# Designing an antibody against a fungal Mediator subunit 31

The target was Mediator of RNA polymerase II transcription subunit 31 from a fungus of uncertain classification, possibly one domain of it: MSEAIVPDSSMLSDSATQKTEPLNGMQEDKLAKERFEVELEFVQCLANPWYINFLAQQGYFDQPAFVNYLKYLRYWQKPEYARFVVYPNALAFLDLLQYQSFRDEMKKVEKATWVHEQQYFHWRWPNLQPQEE

The binder was an antibody Fv, a heavy-chain and a light-chain variable domain, which began as: VH: DVQLQESGPSLVKPSQTLSLTCSVTGDSDDSPYRSWIRKFPGNRLEYMGYVLLGGMTLYNPSLKSRISITRDTSKNQYYLDLNSVTTEDTATYYCANGSGDYWGQGTLVTVSA VL: DIVLTQSPATLSVTPGNSVSLSCRASQSVSNYLHWYQQKSHESPRLLIKFASKLVSGIPSRFSGSGSGTDFTLSINSVETEDFGMYFCQQDLIEPYTFGGGTKLEIK

Co-folded model of the target and the binder:
Amino acid sequence: MSEAIVPDSSMLSDSATQKTEPLNGMQEDKLAKERFEVELEFVQCLANPWYINFLAQQGYFDQPAFVNYLKYLRYWQKPEYARFVVYPNALAFLDLLQYQSFRDEMKKVEKATWVHEQQYFHWRWPNLQPQEE
Amino acid sequence: DVQLQESGPSLVKPSQTLSLTCSVTGDSDDSPYRSWIRKFPGNRLEYMGYVLLGGMTLYNPSLKSRISITRDTSKNQYYLDLNSVTTEDTATYYCANGSGDYWGQGTLVTVSA
Amino acid sequence: DIVLTQSPATLSVTPGNSVSLSCRASQSVSNYLHWYQQKSHESPRLLIKFASKLVSGIPSRFSGSGSGTDFTLSINSVETEDFGMYFCQQDLIEPYTFGGGTKLEIK
């Protein structure tokens, strides 16, 4: 599996504790744009069940700060942000990732494979039955 | 705090479709899985399948051609449809969350001519 | 399908004594093995999850052990409320399956 994009500890810290130190307007605009782009890229990676499986197996879901970050990212479900999400199943998986039972299930390679196969056929051929039948 | 309750007919004729509803009340639980399990006479349990938040389903292959599990999140309900039943489908049907912490009381469904 | 074989089929015990119930899987299920109790006219009740983790609210006289293919549910000092059916269940490999059960009854 290719190496995946993973938020660094500074991003997790920002979402968990909120920075209180003000920056000047130009620096704040630049940081907000960078945060937007990085968070959007990460959210869209969640459309890939293999990436979710990687996160689970590497122990990211055992870190409370990472789980809180997933909760924070739910703001991408608001209409003004969701319009930028190219893979709408990313937001569906973000909802499922709020549950520990789902995070635990995604440690299983077989479950991640099954989810990938269901997602692939659904999004590529809407209204077709999964070929796995 | 979560409560699940099965409802539906107690008698179904062979070749008909068995349709059951599970109503979920109380605080939200920590599982997006909604499952159906049945218990045959003689104490044999069979895991029938589940529906996941978002609509993805997993079915026991022995039932795959006959089973449908769906959910309606606006009503906080999910459903079992089992087509083309025979007397061998006589069982107590339970709805449960995927982690097994909460089960409905069970409803006996008899398939008889 | 993974077959879970429970033994013995029936176990008669005098209250106060300790018992062990066996569950053997036809192939490894790692620690994805769970134990349920079902008394007459009741729904199944989860006792142990992941082979050995006691569920909140379950008396400490229940414990579970094992991994892979061989699992044991132990009840230390059986009480009269413990009589009923006990099932193991695996959820590693689909389809998820249950054991045939062990009936715990008063001697």

Mediator relays signals from gene regulators to RNA polymerase II. Every structure and every outcome here was computed; no laboratory measurement of affinity supports them. Residues are numbered sequentially along each chain shown.

## The site

The target surface was mostly helical. Leu96, Tyr99 and Phe102 offered greasy and aromatic contacts, as did Trp114 further along. Between them lay charges of both signs: the acids Glu105 and Glu110, and the bases Lys108 and Lys111.

In the starting design, the heavy-chain covered the greasy parts through Pro32, Tyr33, Leu52, Leu53 and Leu58. The light-chain worked mainly around the lysines, through Tyr32, Leu92, Glu94 and Tyr96. This design was the first reference, meaning the best design so far, against which each mutant was compared.

## Heavy-chain Y33S and L52I

Heavy-chain Tyr33, in CDR-H1, packed against target Ser101, Phe102 and Glu105. Heavy-chain Leu52, in CDR-H2, rested on Leu96. The mutant shortened the first to serine and reshaped the second to isoleucine.

It ranked far worse, and the reference stayed. The model no longer placed the binder reliably, so no new contacts can be read. Serine has no ring to cover Phe102, which may have contributed, but the two changes were not separated.

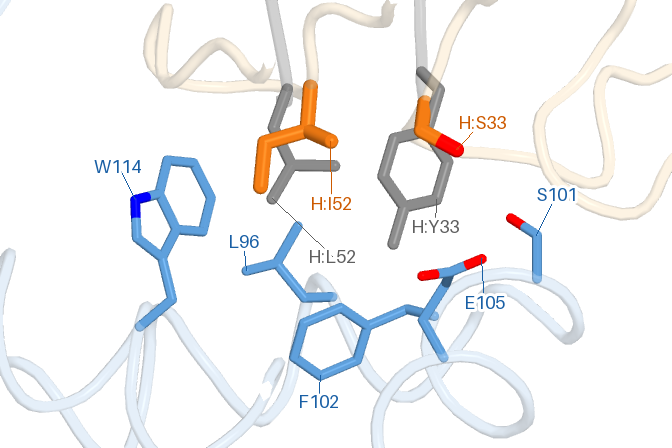
Close-up of heavy-chain Y33S and L52I, old side chains gray and new ones orange, near target Leu96, Ser101, Phe102, Glu105 and Trp114 in blue. Here and below, any dashes link polar atoms that lie close in one sampled model; a bond that most other predictions lack is treated as absent in the text.

## Heavy-chain S31L and light-chain Y96F

Heavy-chain Ser31 made only faint contact with target Tyr99 and Ser101. Light-chain Tyr96, in CDR-L3, hydrogen-bonded to Lys111. Here the serine became leucine, and the tyrosine lost its hydroxyl.

The mutant was far inferior by the score, and the reference held. Its pose was too uncertain to interpret. Phenylalanine's side chain cannot hydrogen-bond to Lys111, a plausible part of the predicted loss, though S31L may share the blame.

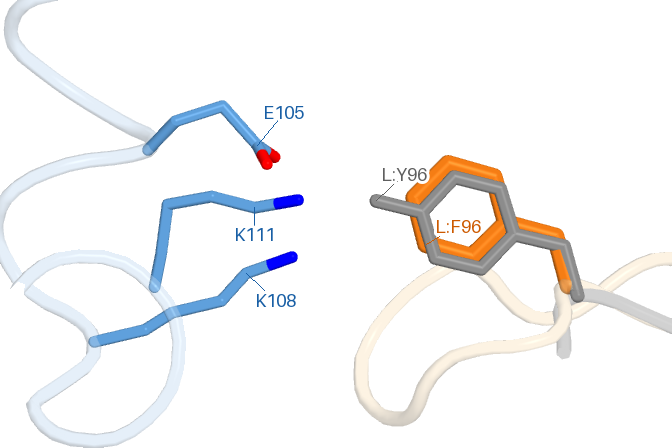
Light-chain Y96F laid onto the earlier design's pose, near target Glu105, Lys108 and Lys111.

## Heavy-chain Y50E and L58Q

Both positions sit in CDR-H2. Heavy-chain Tyr50 hydrogen-bonded to target Lys111, and heavy-chain Leu58 packed on Trp114. The changes made one side chain acidic and the other polar.

Predicted binding was essentially unchanged, so the reference was kept. Glu50 formed a salt bridge with Lys111, while Gln58 hydrogen-bonded to the same lysine and still covered Trp114. Perhaps the new polar contacts only made up for what the tyrosine and leucine had supplied.

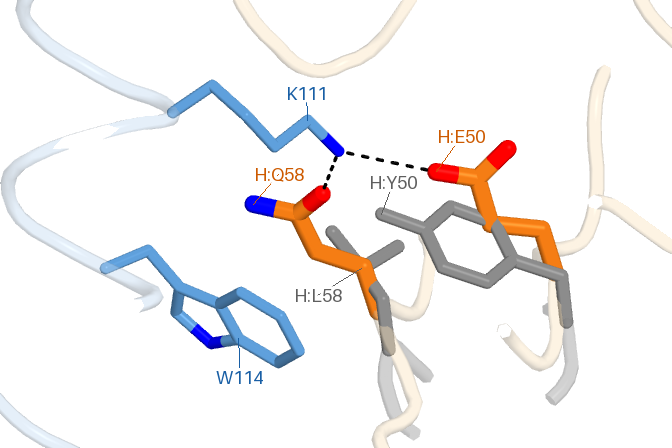
Close-up of heavy-chain Y50E and L58Q near target Lys111 and Trp114.

## Heavy-chain T57I and L58I

Heavy-chain Thr57 just reached target Trp114, on which its neighbor Leu58 packed firmly. Both became isoleucine, greasy and branched close to the backbone.

This mutant was predicted to impair binding, and it was not carried forward. No dependable pose came with it. Since isoleucine is as greasy as leucine, loss of hydrophobicity at 58 is an unlikely cause; the contacts leave the result unexplained.

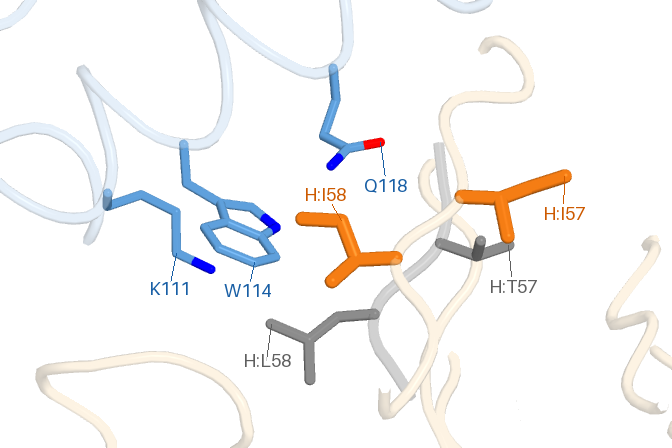
Close-up of heavy-chain T57I and L58I near target Lys111, Trp114 and Gln118.

## Heavy-chain P32S, L53F and L58F, with light-chain L92P

Heavy-chain Pro32 and Leu53 both packed on target Leu96 and Tyr99, and heavy-chain Leu58 on Trp114. Light-chain Leu92 lay against Lys108. The mutant changed all four, putting in a small polar residue, two bulky aromatics and a proline.

The result was a large predicted loss, leaving the reference in place. The modelled complex was not trustworthy enough to show new contacts. Four contact residues had changed at once, and nothing here tells us which mattered.

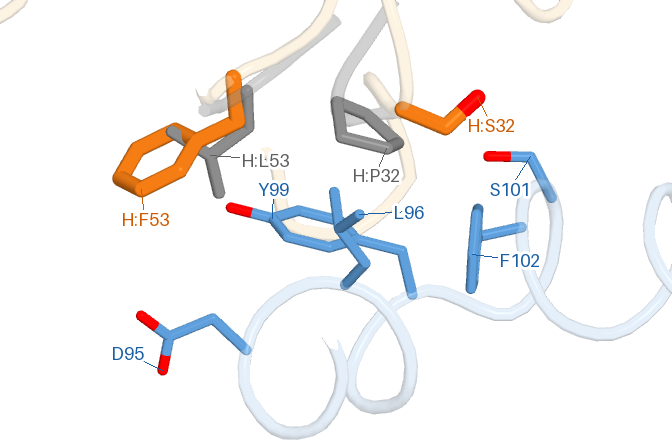
Heavy-chain P32S and L53F laid onto the earlier design's pose, near target Asp95, Leu96, Tyr99, Ser101 and Phe102.

## Heavy-chain S31D, Y33F, T57A and L58R

Heavy-chain Ser31 and Thr57 had only marginal contacts, with target Tyr99 and Ser101 and with Trp114 respectively. Tyr33 packed on Ser101, Phe102 and Glu105; Leu58 packed on Trp114. The mutant gave 31 a negative charge, removed the hydroxyl at 33, trimmed 57 and placed a long positive side chain at 58.

It ranked better and became the new reference. Asp31 hydrogen-bonded to Ser101, and Phe33 kept its packing on Phe102 and Glu105. Arg58 formed a salt bridge with Glu110 while still covering Trp114, despite sitting near the like-charged Lys111. Ala57 still only grazed Trp114. The added polar contacts probably helped, but the gain belongs to the set of four.

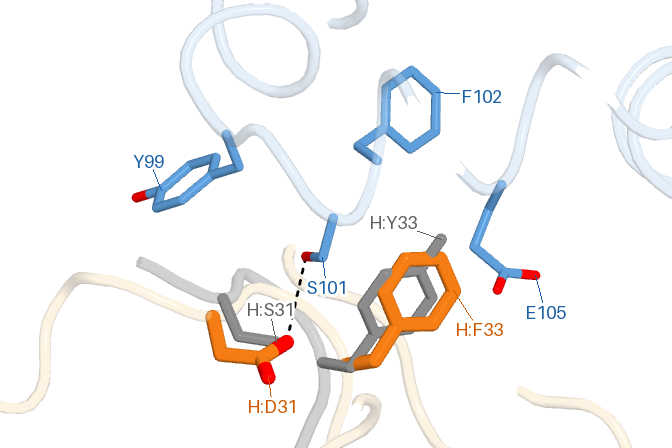
Close-up of heavy-chain S31D and Y33F near target Tyr99, Ser101, Phe102 and Glu105.

## Heavy-chain M56R and A57S, with light-chain Y32F and Y96F

In the new reference, heavy-chain Met56 packed on target Gln118, and Ala57 lightly touched Trp114. On the light-chain, Tyr32 packed on Lys108 and Tyr96 hydrogen-bonded to Lys111. The changes introduced an arginine and a serine, and took the hydroxyl from both tyrosines.

Affinity was expected to be greatly reduced, so the reference did not move. No reliable arrangement emerged. Losing two tyrosine hydroxyls beside lysines may have hurt, yet the heavy-chain changes cannot be excluded.

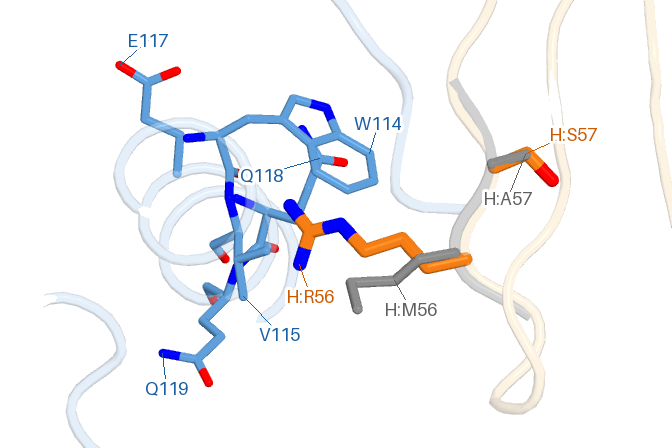
Heavy-chain M56R and A57S laid onto the earlier design's pose, near target Trp114, Val115, Glu117, Gln118 and Gln119.

## Heavy-chain D31T and R58H

This mutant altered two residues that had arrived together: heavy-chain Asp31, hydrogen-bonded to target Ser101, and heavy-chain Arg58, which paired with Glu110 and packed on Trp114.

It ranked worse, and the reference survived. Thr31 only skimmed Tyr99 and Ser101. His58 still packed on Trp114 but had no salt bridge to Glu110. Losing those two polar contacts is a reasonable explanation for the pair, without saying which counted more.

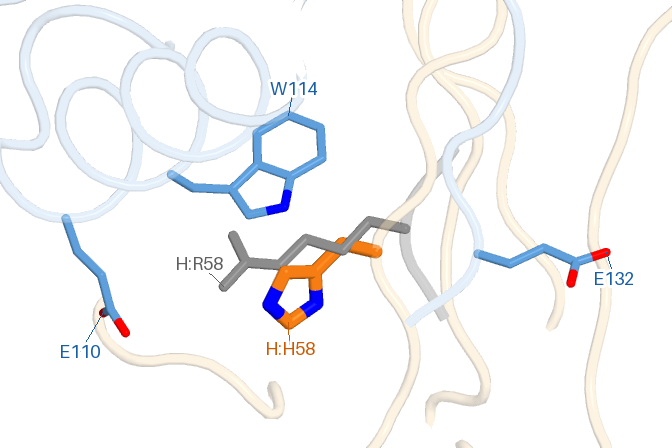
Close-up of heavy-chain R58H near target Glu110, Trp114 and Glu132.

## Light-chain D91Y

Light-chain Asp91, in CDR-L3, hydrogen-bonded to target Lys108 through its backbone, while its negative side chain lay close to Glu105. The single change was to tyrosine.

Predicted binding improved, and the mutant became the reference. The backbone hydrogen bond to Lys108 remained, the clash of like charges was gone, and neighboring Tyr96 gained a hydrogen bond to Lys108. Relief of repulsion with Glu105 is the likeliest reason.

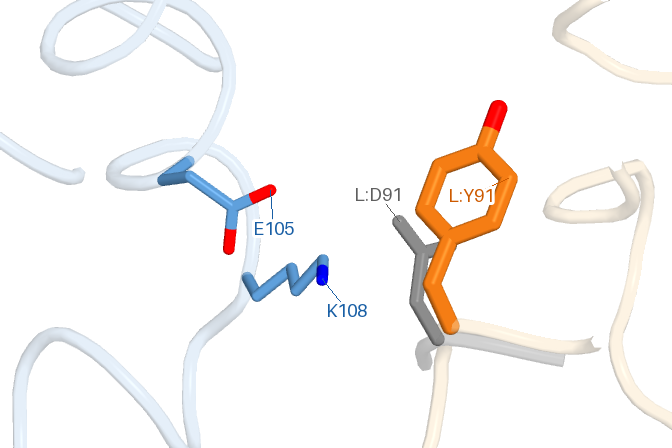
Close-up of light-chain D91Y near target Glu105 and Lys108.

## Heavy-chain F33M and Y50W

Heavy-chain Phe33 packed on target Phe102 and Glu105. Heavy-chain Tyr50 hydrogen-bonded to Lys111 and now also packed on Trp114. The mutant replaced the first ring with a flexible methionine and the second with the larger tryptophan.

It was far inferior by the score, and the reference remained. The binder could not be placed with confidence. Methionine is greasy but not aromatic, and tryptophan is bulkier than tyrosine; either difference could matter, and the pair does not tell them apart.

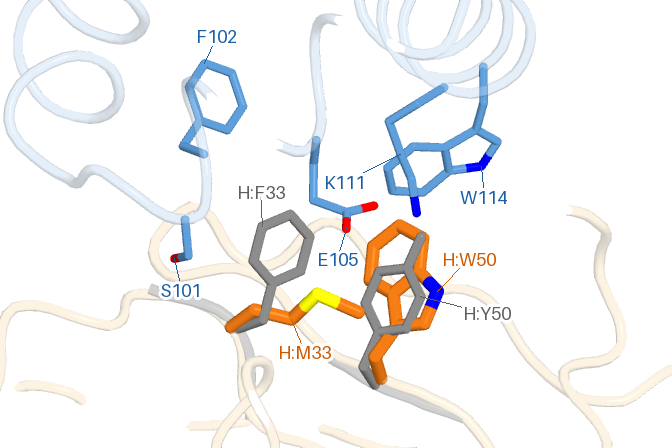
Heavy-chain F33M and Y50W laid onto the earlier design's pose, near target Ser101, Phe102, Glu105, Lys111 and Trp114.

## Light-chain I93T

Light-chain Ile93 sits in CDR-L3 but had no steady contact with the target. It became threonine, smaller and more polar.

The mutant ranked level with the reference, which was retained. Thr93 made no steady contact either, so a neutral prediction fits.

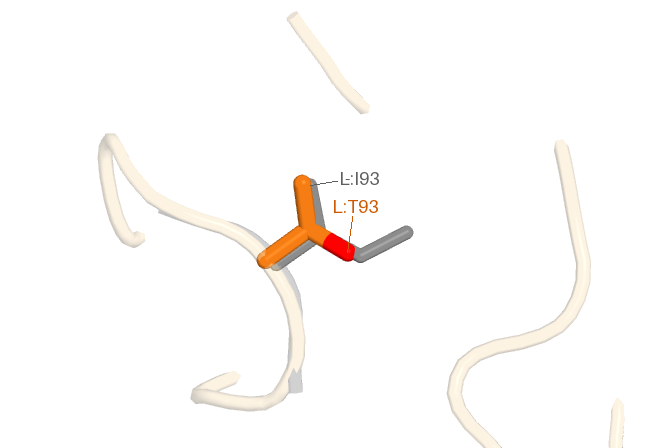
Close-up of light-chain I93T, with no target residue close enough to be drawn.

## Heavy-chain P32T and Y50V, with light-chain Y91N and Y96R

Heavy-chain Pro32 packed on target Leu96 and Tyr99; Tyr50 hydrogen-bonded to Lys111 and covered Trp114. Light-chain Tyr91 held Lys108 through its backbone, and Tyr96 hydrogen-bonded to Glu105, Lys108 and Lys111. All four were changed.

A large predicted loss followed, and the reference stood. There was no convincing pose to examine. Arginine at 96 would bring positive charge towards two lysines, a possible penalty, but three other changes came with it.

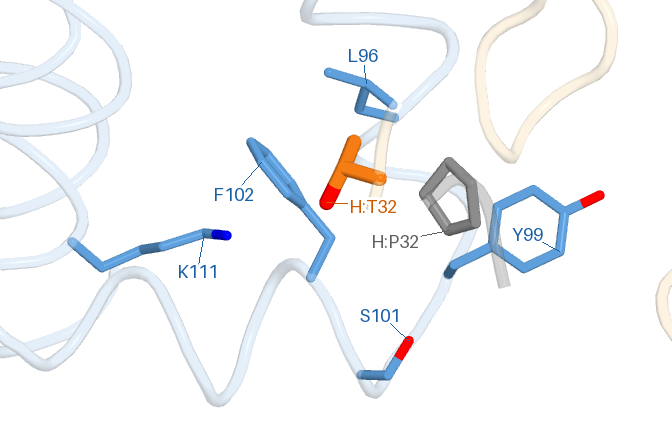
Close-up of heavy-chain P32T near target Leu96, Tyr99, Ser101, Phe102 and Lys111.

## Light-chain I93T and E94N

Threonine at 93 returned, now with a partner. Light-chain Glu94 formed a salt bridge with target Lys111 but also lay near the like-charged Glu110. Asparagine removed its charge.

This pair ranked better and became the reference. Thr93 and Asn94 each brushed Glu110, and Tyr96 lost its hydrogen bond to Glu105. Because I93T alone had been neutral, E94N probably supplied the gain, alone or in combination. Easing repulsion with Glu110 may have outweighed the lost salt bridge.

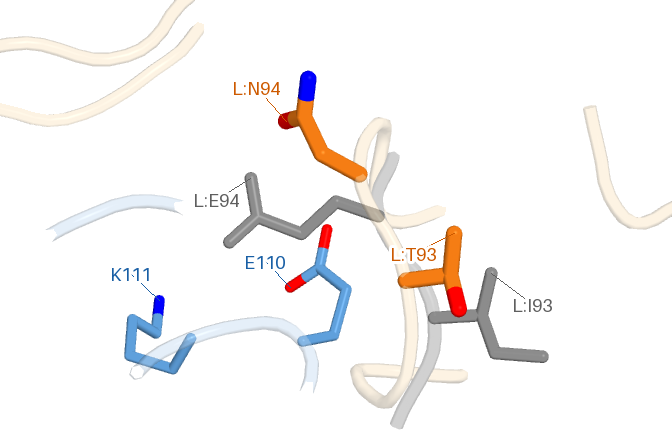
Close-up of light-chain I93T and E94N near target Glu110 and Lys111.

## Light-chain Y32F

Light-chain Tyr32, in CDR-L1, packed on target Lys108. This mutant removed its hydroxyl and nothing else.

The outcome was far worse, and the reference was unchanged. Phe32 still packed on Lys108, but the modelled pose shifted. The hydroxyl therefore seems important, although the listed contacts do not show how.

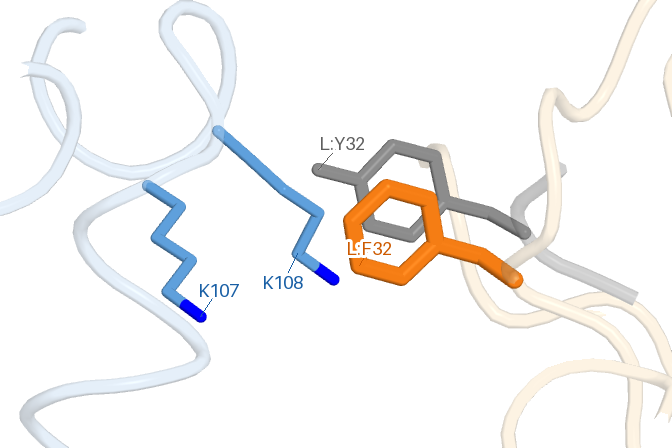
Close-up of light-chain Y32F near target Lys107 and Lys108.

## Heavy-chain L52V and light-chain N31K

Heavy-chain Leu52 packed on target Leu96 and Phe102. Light-chain Asn31 had no steady contact. The changes shortened the greasy side chain and gave the light-chain a positive charge.

The mutant was predicted to enhance affinity and became the reference. Val52 packed on Leu96 and Trp114, and heavy-chain Met56 gained Trp125, although heavy-chain Leu53 no longer packed on Leu96. Lys31 still touched nothing steadily. Better packing around the tryptophans may explain the gain, but N31K was never tested apart.

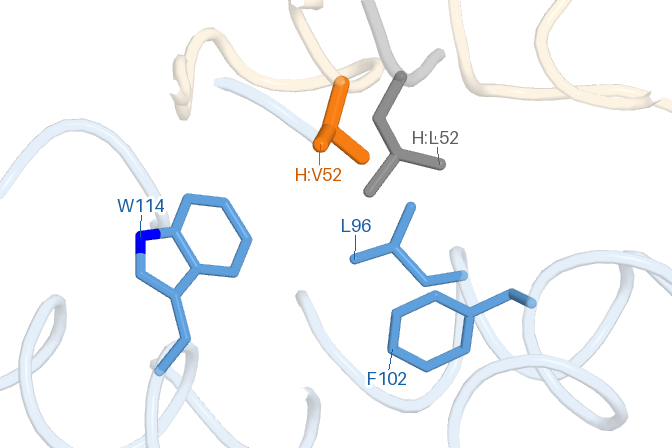
Close-up of heavy-chain L52V near target Leu96, Phe102 and Trp114.

## Heavy-chain D30G and L53K, with light-chain Y32R and N94K

Heavy-chain Asp30 lightly touched target residues from Gln98 to Ser101, and Leu53 packed on Tyr99. Light-chain Tyr32 packed on Lys108, while Asn94 now hydrogen-bonded to Glu110 through its backbone. The mutant removed one side chain and introduced three positive ones.

It ranked far worse, so the reference was kept. Its pose was unreliable. Arginine at light-chain 32 would face Lys108 with like charge, one possible cause among four.

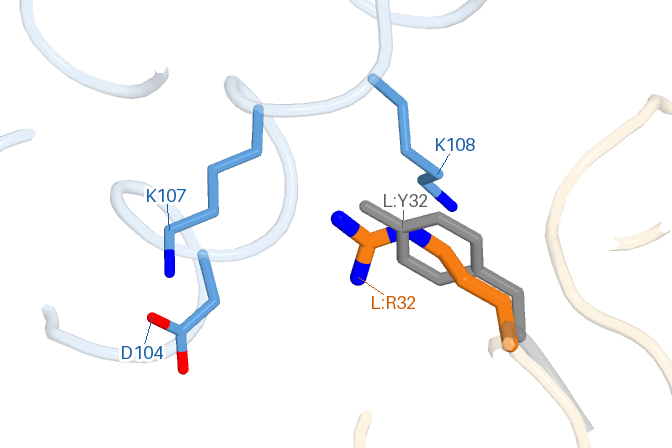
Light-chain Y32R laid onto the earlier design's pose, near target Asp104, Lys107 and Lys108.

## The best design

The best design was therefore the heavy-chain L52V and light-chain N31K mutant, with all the changes accepted before it. It ranked far better than the start, with a confidently predicted interface: VH: DVQLQESGPSLVKPSQTLSLTCSVTGDSDDDPFRSWIRKFPGNRLEYMGYVVLGGMARYNPSLKSRISITRDTSKNQYYLDLNSVTTEDTATYYCANGSGDYWGQGTLVTVSA VL: DIVLTQSPATLSVTPGNSVSLSCRASQSVSKYLHWYQQKSHESPRLLIKFASKLVSGIPSRFSGSGSGTDFTLSINSVETEDFGMYFCQQYLTNPYTFGGGTKLEIK

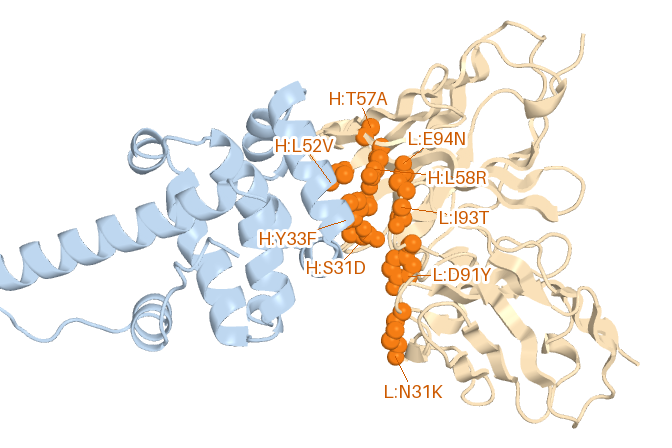
The whole final complex, target pale blue and binder pale orange, with side chains that differ from the start as orange spheres.

## What this target wants from a binder

The predictions favored a greasy and aromatic heavy-chain surface with a few well-placed charges. At 33, an aromatic ring over Phe102 was kept in every leading design; serine and methionine appeared only in mutants that lost heavily, always with company. Position 52 suited a compact greasy residue, with valine in the best design. Pro32, Leu53 and Met56 are best left alone, though their replacements were never tested singly. Tyr50 served both Lys111 and Trp114; glutamate there was tolerated alongside L58Q.

At heavy-chain 58, the predictions favored arginine, long enough to cover Trp114 and positive enough to pair with Glu110. Aspartate at 31, beside Ser101, belonged to the same successful set.

On the light-chain, Tyr32 is the clearest lesson: removing its hydroxyl alone was predicted to be very costly. Tyr96, which hydrogen-bonded to the lysines, also looks worth keeping, on less certain evidence. Positions 91 and 94 favored uncharged side chains, since the original acids lay near Glu105 and Glu110. Position 93 appeared permissive.

What to avoid, then, is negative charge beside those two glutamates, extra positive charge facing Lys108 and Lys111 without an acidic partner, and the loss of rings or hydroxyls that already have work to do.